Client: The target is the CRISPR system Cms protein Csm2 from Thermoflavifilum: MTHSSQNASNQQLRPIPLDLLNRNFNADDIDIFKSWGSNLARSNVKMTQLRKFFSELKRIEADFERLNNRIIFLDPQLAYAAARADKNEAKNKLKELHKALSPLIRSIHEDKNKYKRFVRIFEAIIAYHKAEGGES

The starting minibinder is: SELTYEERLAKIEAREERLVKKIRAQAAKDGIPLTERQARMIIRELLDPLADGDDLDIYEIVLMAIEMNADSMPEIFKEVRAAGQ

Predicted complex (target, then binder):
């Protein structure tokens, strides 16, 4: 009988494909976002732990022409959220999220369409986090 | 432990200076030397001024974030050097 690893924290988190910045999302991509959001919630990650990152993400979106040169700073800002976490479970999951999103952030290269897609990816993940009961 | 305001400020300043030195050493090793002002820009970009909790640890958290992000730091160093303000 398999035990915790089949049902627990290693819920088969799927990589976030880099090519999502270059194409429309299909239903399988939505399942990836749902899996990440659910896993964040079950790992006790709270939206307040991502507040600075999400705030900056939206600030850049609101004034992309002036602020796109700050997109590369999102990478260490997400690492900062992971480094700041106190609880090991949430910290480890935030490190996994940073590893999954870092290549996407680095590939935007100030491209407005790639940035908009990145924002949609992150928003989908946090929407599923909330849907799975991941509140503060 | 409990510190006075002046002791707390002195510890914060000392930790910031050590972090500035580490950032500049890493940037120089990567071939992208930074001034002290430019290194402080990186620290300010990563600090959350609304962050809760114990401010005495915040510079160690910034250092850990930089270390986790070693592969992307050269792009950050270049961006900070290019910022003319």
């Amino acid at each position: 009988m398999t035990h915790s690893s089949q049902n627990a924290s290693n819920q088969q988190l799927r990589p976030i494909p880099l090519d999502l910045l270059n194409r429309n999302f299909n239903a399988d991509d939505i399942d990836i976002f749902k899996s990440w959001g659910s896993n964040l919630a079950r790992s006790n990650v709270k939206m307040t732990q991502l507040r600075k990152f999400f705030s900056e993400l939206k600030r850049i979106e609101a004034d992309f022409e002036r602020l796109n040169n700050r997109i590369i700073f999102l990478d260490p800002q997400l690492a900062y959220a992971a480094a700041r976490a106190d609880k090991n479970e949430a910290k480890n999951k935030l490190k996994e999220l940073h590893k999954a999103l870092s290549p996407l952030i680095r590939s935007i290269h100030e491209d407005k369409n790639k940035y908009k897609r990145f924002v949609r990816i992150f928003e989908a993940i946090i929407a599923y986090h909330k849907a799975e009961g991941g509140e503060s | 432990s409990e510190l006075t305001y002046e002791e707390r400020l002195a510890k914060i300043e000392a930790r910031e200076e050590r972090l500035v030195k580490k950032i500049r050493a890493q940037a120089a090793k990567d071939g992208i030397p930074l001034t002290e002002r430019q290194a402080r820009m990186i620290i300010r970009e990563l600090l959350d001024p609304l962050a809760d909790g114990d401010d005495l640890d915040i510079y160690e958290i910034v250092l850990m974030a930089i270390e986790m992000n070693a592969d992307s730091m050269p792009e950050i160093f270049k961006e900070v050097r290019a910022a003319g303000q």

Consultant: All structures and changes in binding discussed here are computed, with none measured in the lab.

Client: What does I61R/A65G do to the starting design?

Consultant: Predicted affinity is much lower, and the binder cannot be placed reliably. In its third helix, Ile61 lay against the target's Tyr80, Ala83 and Arg84, and Ala65 against Ala79 and Tyr80. Arginine may repel Arg84, while glycine removes a methyl group and can loosen a helix. Either could be responsible.

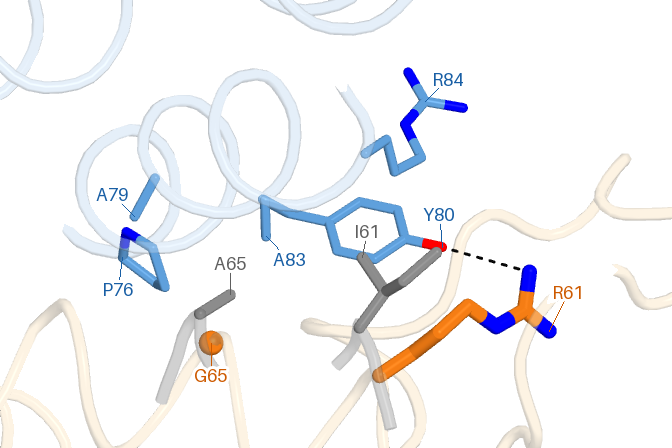
I61R/A65G near the target's Ala79, Tyr80, Ala83 and Arg84, with old side chains gray, new ones orange and target residues blue. Each close-up shows one of several predicted models, with close polar atoms joined by dashes; the text follows the consensus of the predictions, so the two can differ.

Client: And I76D, farther along that helix?

Consultant: It lowers predicted affinity sharply, leaving the binding mode uncertain. The binder's Ile76 covered the target's Ile72, Phe73 and Pro76. Burying a charge against that nonpolar patch is probably costly.

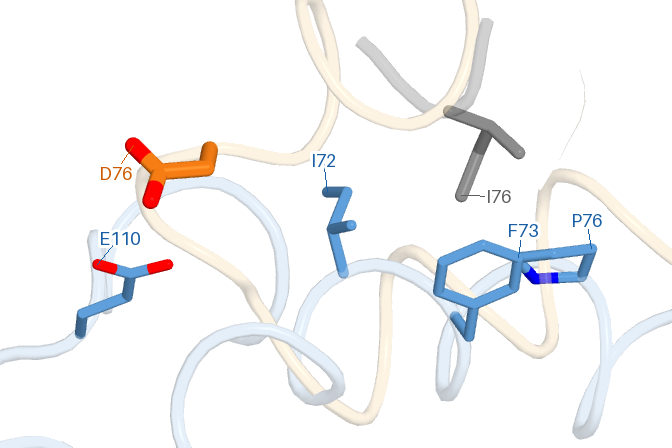
I76D overlaid on the earlier pose, beside the target's Ile72, Phe73 and Pro76.

Client: How does I61N fare?

Consultant: Predicted affinity is higher, so this becomes the template for the next mutations. Asparagine touches the target's Tyr80, Ala83 and Arg84 just as isoleucine did, so those contacts alone don't explain the gain. It may come from the binder's loop, where Pro49 now meets the target's Glu56, and Leu50 meets Gln77 and Tyr80.

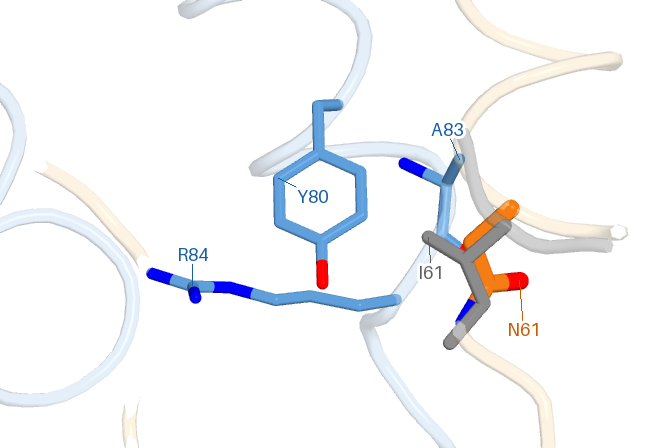
I61N with the target's Tyr80, Ala83 and Arg84.

Client: What about M68H?

Consultant: Predicted affinity falls a long way, and no dependable complex emerges. The binder's Met68 rested among the target's Ala79, Lys95 and His98. A rigid, polar ring probably cannot fill that space as flexible methionine does.

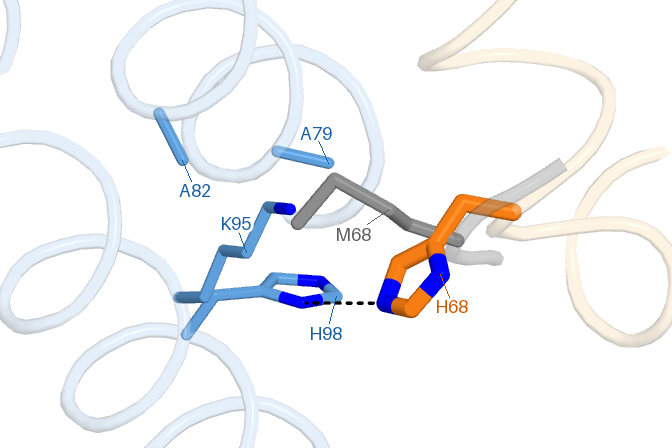
M68H with the target's Ala79, Lys95 and His98.

Client: What happens with D52R in the loop?

Consultant: This design has lower predicted affinity. The binder's Asp52 touched the target's Lys52 and formed a salt bridge with Arg84, whereas arginine finds no lasting partner. A positive charge likely sits poorly between those basic residues.

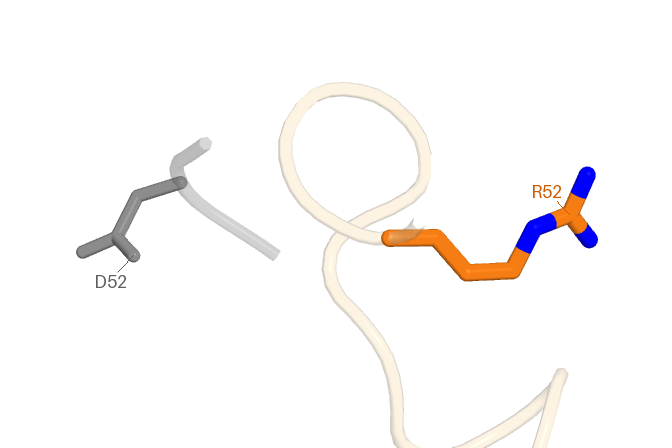
D52R, with the old binder overlaid on the new pose and no target residue close enough to draw.

Client: And N61W?

Consultant: Predicted affinity is far lower. Tryptophan still reaches the target's Tyr80, Ala83 and Arg84, but the binder's Pro49 loses Glu56, and Leu50 loses Lys52 and Gln77. The bulky ring may displace the loop.

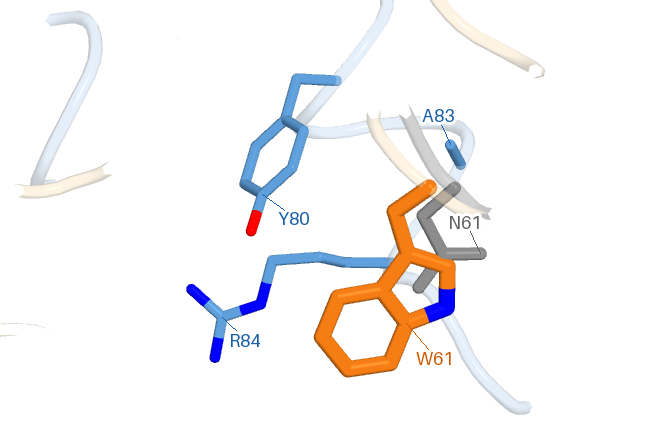
N61W with the target's Tyr80, Ala83 and Arg84.

Client: What comes of M64E/D71E?

Consultant: Predicted affinity is much higher, and both mutations enter the template. The binder's Glu64 keeps methionine's contact with the target's Ala83 and adds a salt bridge to Lys91. Its Glu71 has no stable contact here, although Asp71 had a backbone hydrogen bond with the target's Arg106. The binder's loop also trades salt bridges, with Asp48 gaining Arg59 and Arg70, and Asp52 switching from Arg84 to Lys52. Glu64 is a plausible contributor, but neither mutation appears alone.

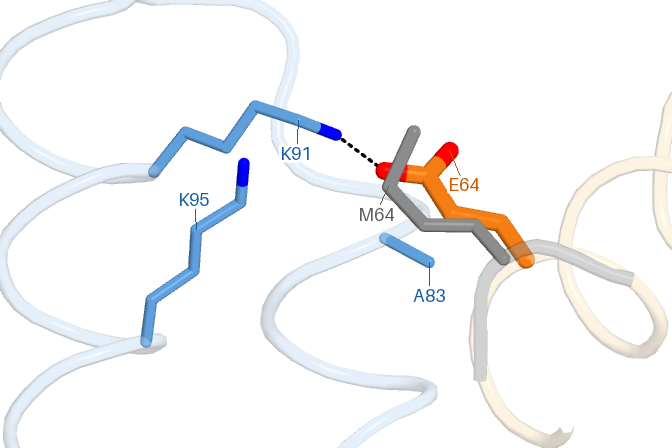
M64E with the target's Ala83, Lys91 and Lys95.

Client: How about L46F/D55Y?

Consultant: The pair gives much lower predicted affinity. In the binder's second helix, Leu46 lay on the target's Phe73 and Pro76, while phenylalanine shifts to Pro76 and Tyr80. In the loop, Asp55 had a hydrogen bond to the target's Tyr80 and a salt bridge to Arg84, and tyrosine keeps neither. Added bulk, lost charge or both could matter.

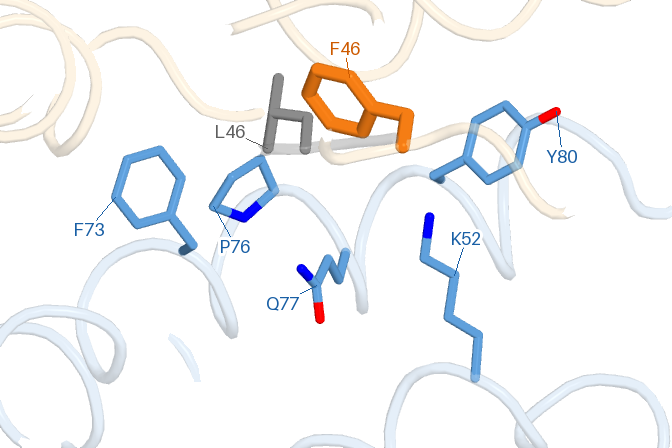
L46F with the target's Lys52, Phe73, Pro76 and Tyr80.

Client: And D55N/N61D?

Consultant: Predicted affinity is about the same, and the template stays. The binder's Asn55 only grazes the target's Arg84, but Asp61 forms a salt bridge there while keeping asparagine's packing. Moving the negative charge may simply swap one partner of Arg84 for another.

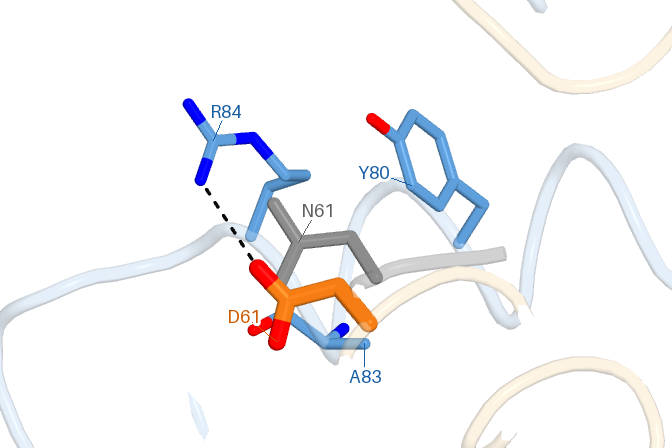
N61D with the target's Tyr80, Ala83 and Arg84.

Client: What does N69S/E79L do?

Consultant: Predicted affinity drops steeply, with no trustworthy placement of the binder. Its Asn69 touched the target's Asp75 and Pro76 and hydrogen-bonded to His98. Its Glu79 sat near the target's Glu110, so leucine might be expected to relieve repulsion. This design alone cannot show which mutation hurts.

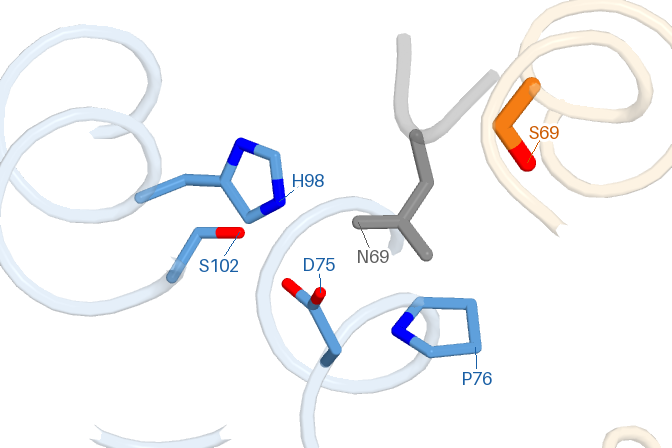
N69S overlaid on the earlier pose, near the target's Asp75, Pro76 and His98.

Client: What about S72K?

Consultant: Predicted affinity is much lower. The binder's Ser72 hydrogen-bonded to the target's Asp75 and touched Arg106. Lysine keeps only the Arg106 contact, putting like charges together, and is probably too long to make serine's close bond.

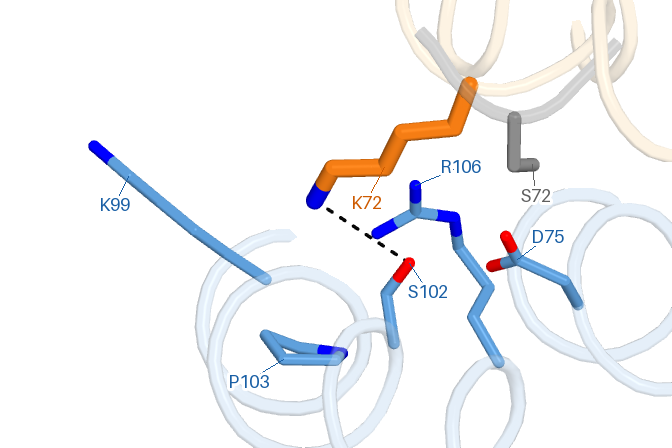
S72K with the target's Asp75 and Arg106.

Client: And N69S by itself?

Consultant: It raises predicted affinity and joins the template. Serine keeps the contacts with the target's Asp75, Pro76 and His98. Its smaller size may let the helix settle closer, since the binder's Glu64 gains a salt bridge to Lys95, Met68 gains contact with His98, and Ser72 with Ile72. The earlier pair's loss therefore points to E79L, alone or in combination.

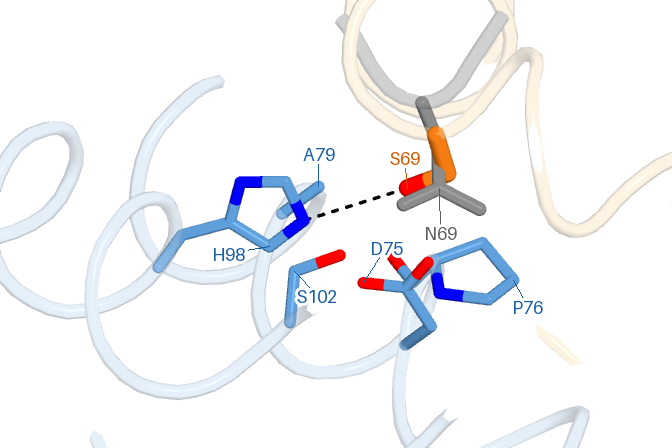
N69S with the target's Asp75, Pro76 and His98.

Client: How does L46H/S72W turn out?

Consultant: Predicted affinity is far lower, and the pose is unresolved. The binder's Leu46 touched the target's Pro76, and its Ser72 fitted against Ile72, Asp75 and Arg106. Histidine brings polarity to a nonpolar contact, while tryptophan removes the hydroxyl and may crowd the site. Their effects cannot be separated.

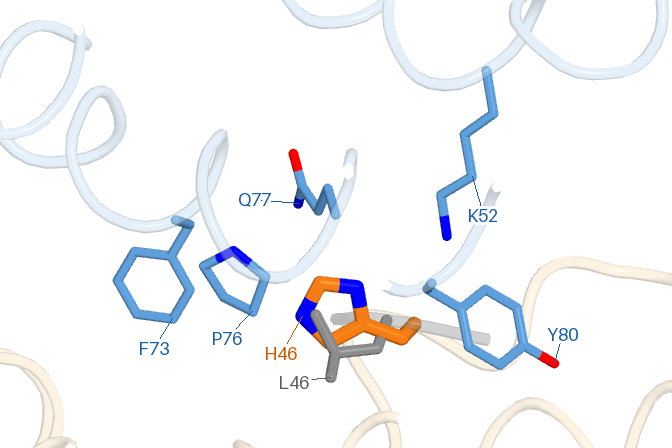
L46H overlaid on the earlier pose, near the target's Lys52, Phe73 and Pro76.

Client: And K78A?

Consultant: Predicted affinity is essentially unchanged, which fits, since neither lysine nor alanine at this binder position holds a contact with the target. The template keeps Lys78.

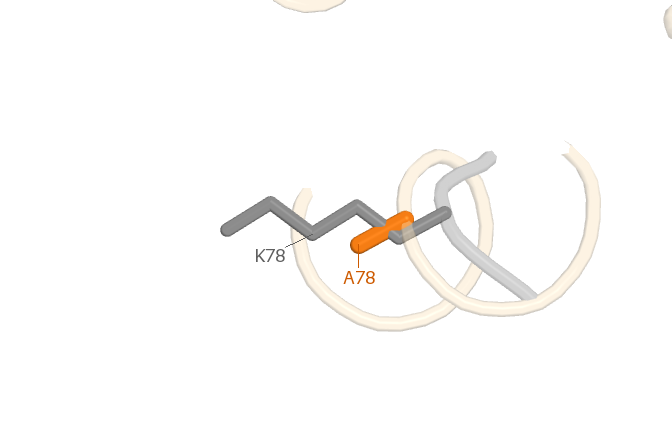
K78A, with no target residue close enough to draw.

Client: What follows from E71Q/E79D?

Consultant: Much lower predicted affinity. In the current template, the binder's Glu71 forms a salt bridge with the target's Arg106, which glutamine reduces to a hydrogen bond. The binder's Glu79 hydrogen-bonds to the target's Asn69 and lies on Phe73, and the shorter aspartate hardly reaches either. Both charge and reach may count.

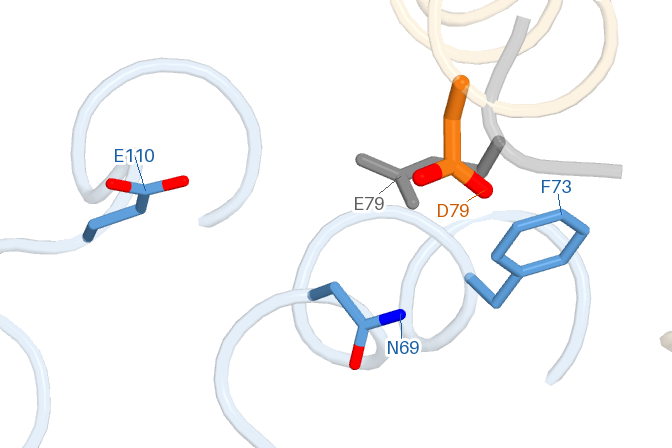
E79D with the target's Asn69, Phe73 and Glu110.

Client: What about S69H?

Consultant: Predicted affinity is sharply lower, with no credible bound arrangement. The binder's Ser69 nestles by the target's Asp75, Pro76 and His98. That space accepts asparagine and serine, but a ring probably overfills it.

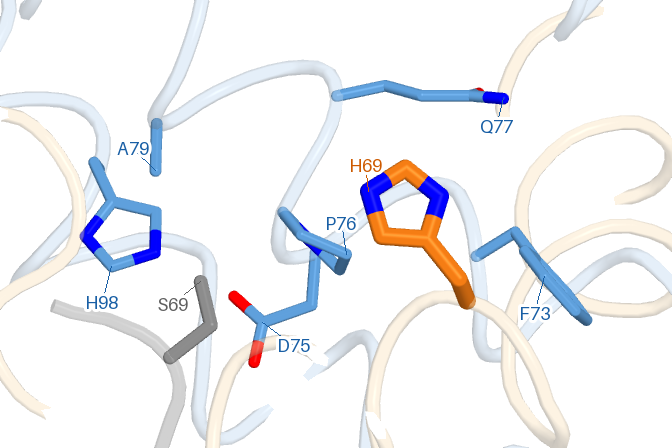
S69H overlaid on the earlier pose, among the target's Asp75, Pro76 and His98.

Client: And L46I/S69L?

Consultant: Here too predicted affinity is much lower and the placement uncertain. The binder's Leu46 touched the target's Pro76 and made a backbone hydrogen bond with Lys52, a fit that isoleucine's different branching might disturb. Leucine at binder position 69 adds bulk and cannot make serine's hydrogen bond to the target's His98. Neither mutation is isolated.

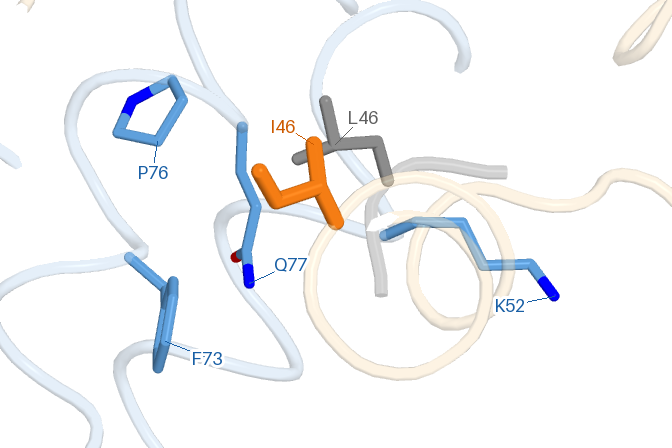
L46I with the target's Lys52, Phe73 and Pro76.

Client: Which design is best overall?

Consultant: The one carrying I61N/M64E/N69S/D71E, with a confidently modelled interface and much higher predicted affinity than the start: SELTYEERLAKIEAREERLVKKIRAQAAKDGIPLTERQARMIIRELLDPLADGDDLDIYENVLEAIEMSAESMPEIFKEVRAAGQ

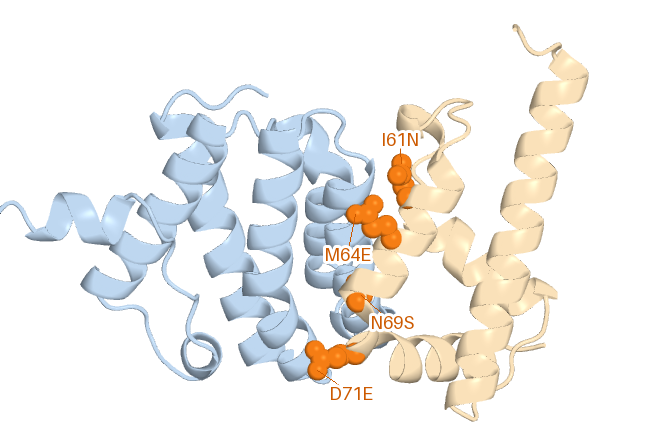
The final complex, with the target pale blue, the binder pale orange and side chains that differ from the start as orange spheres.

Client: What does this target want from a binder?

Consultant: The predictions favor a helix with nonpolar side chains at binder positions 76 and 68: isoleucine over the target's Ile72, Phe73 and Pro76, and methionine beside Ala79, Lys95 and His98. They favor compact polar residues nearby, with binder Asn61 by the target's Tyr80, Ser69 bonding to His98 and Ser72 to Asp75.

Around these, acidic binder residues meet basic target ones: Asp52 with Arg84, Glu64 with Lys91 and Lys95, and Glu71 with Arg106. The binder's Leu46, Ala65 and Glu79 also look worth keeping, though they change only in paired mutations.

The predictions disfavor bulk at binder positions 61, 69 and 72, positive charge at 52 and 72, histidine at 68 and aspartate at 76.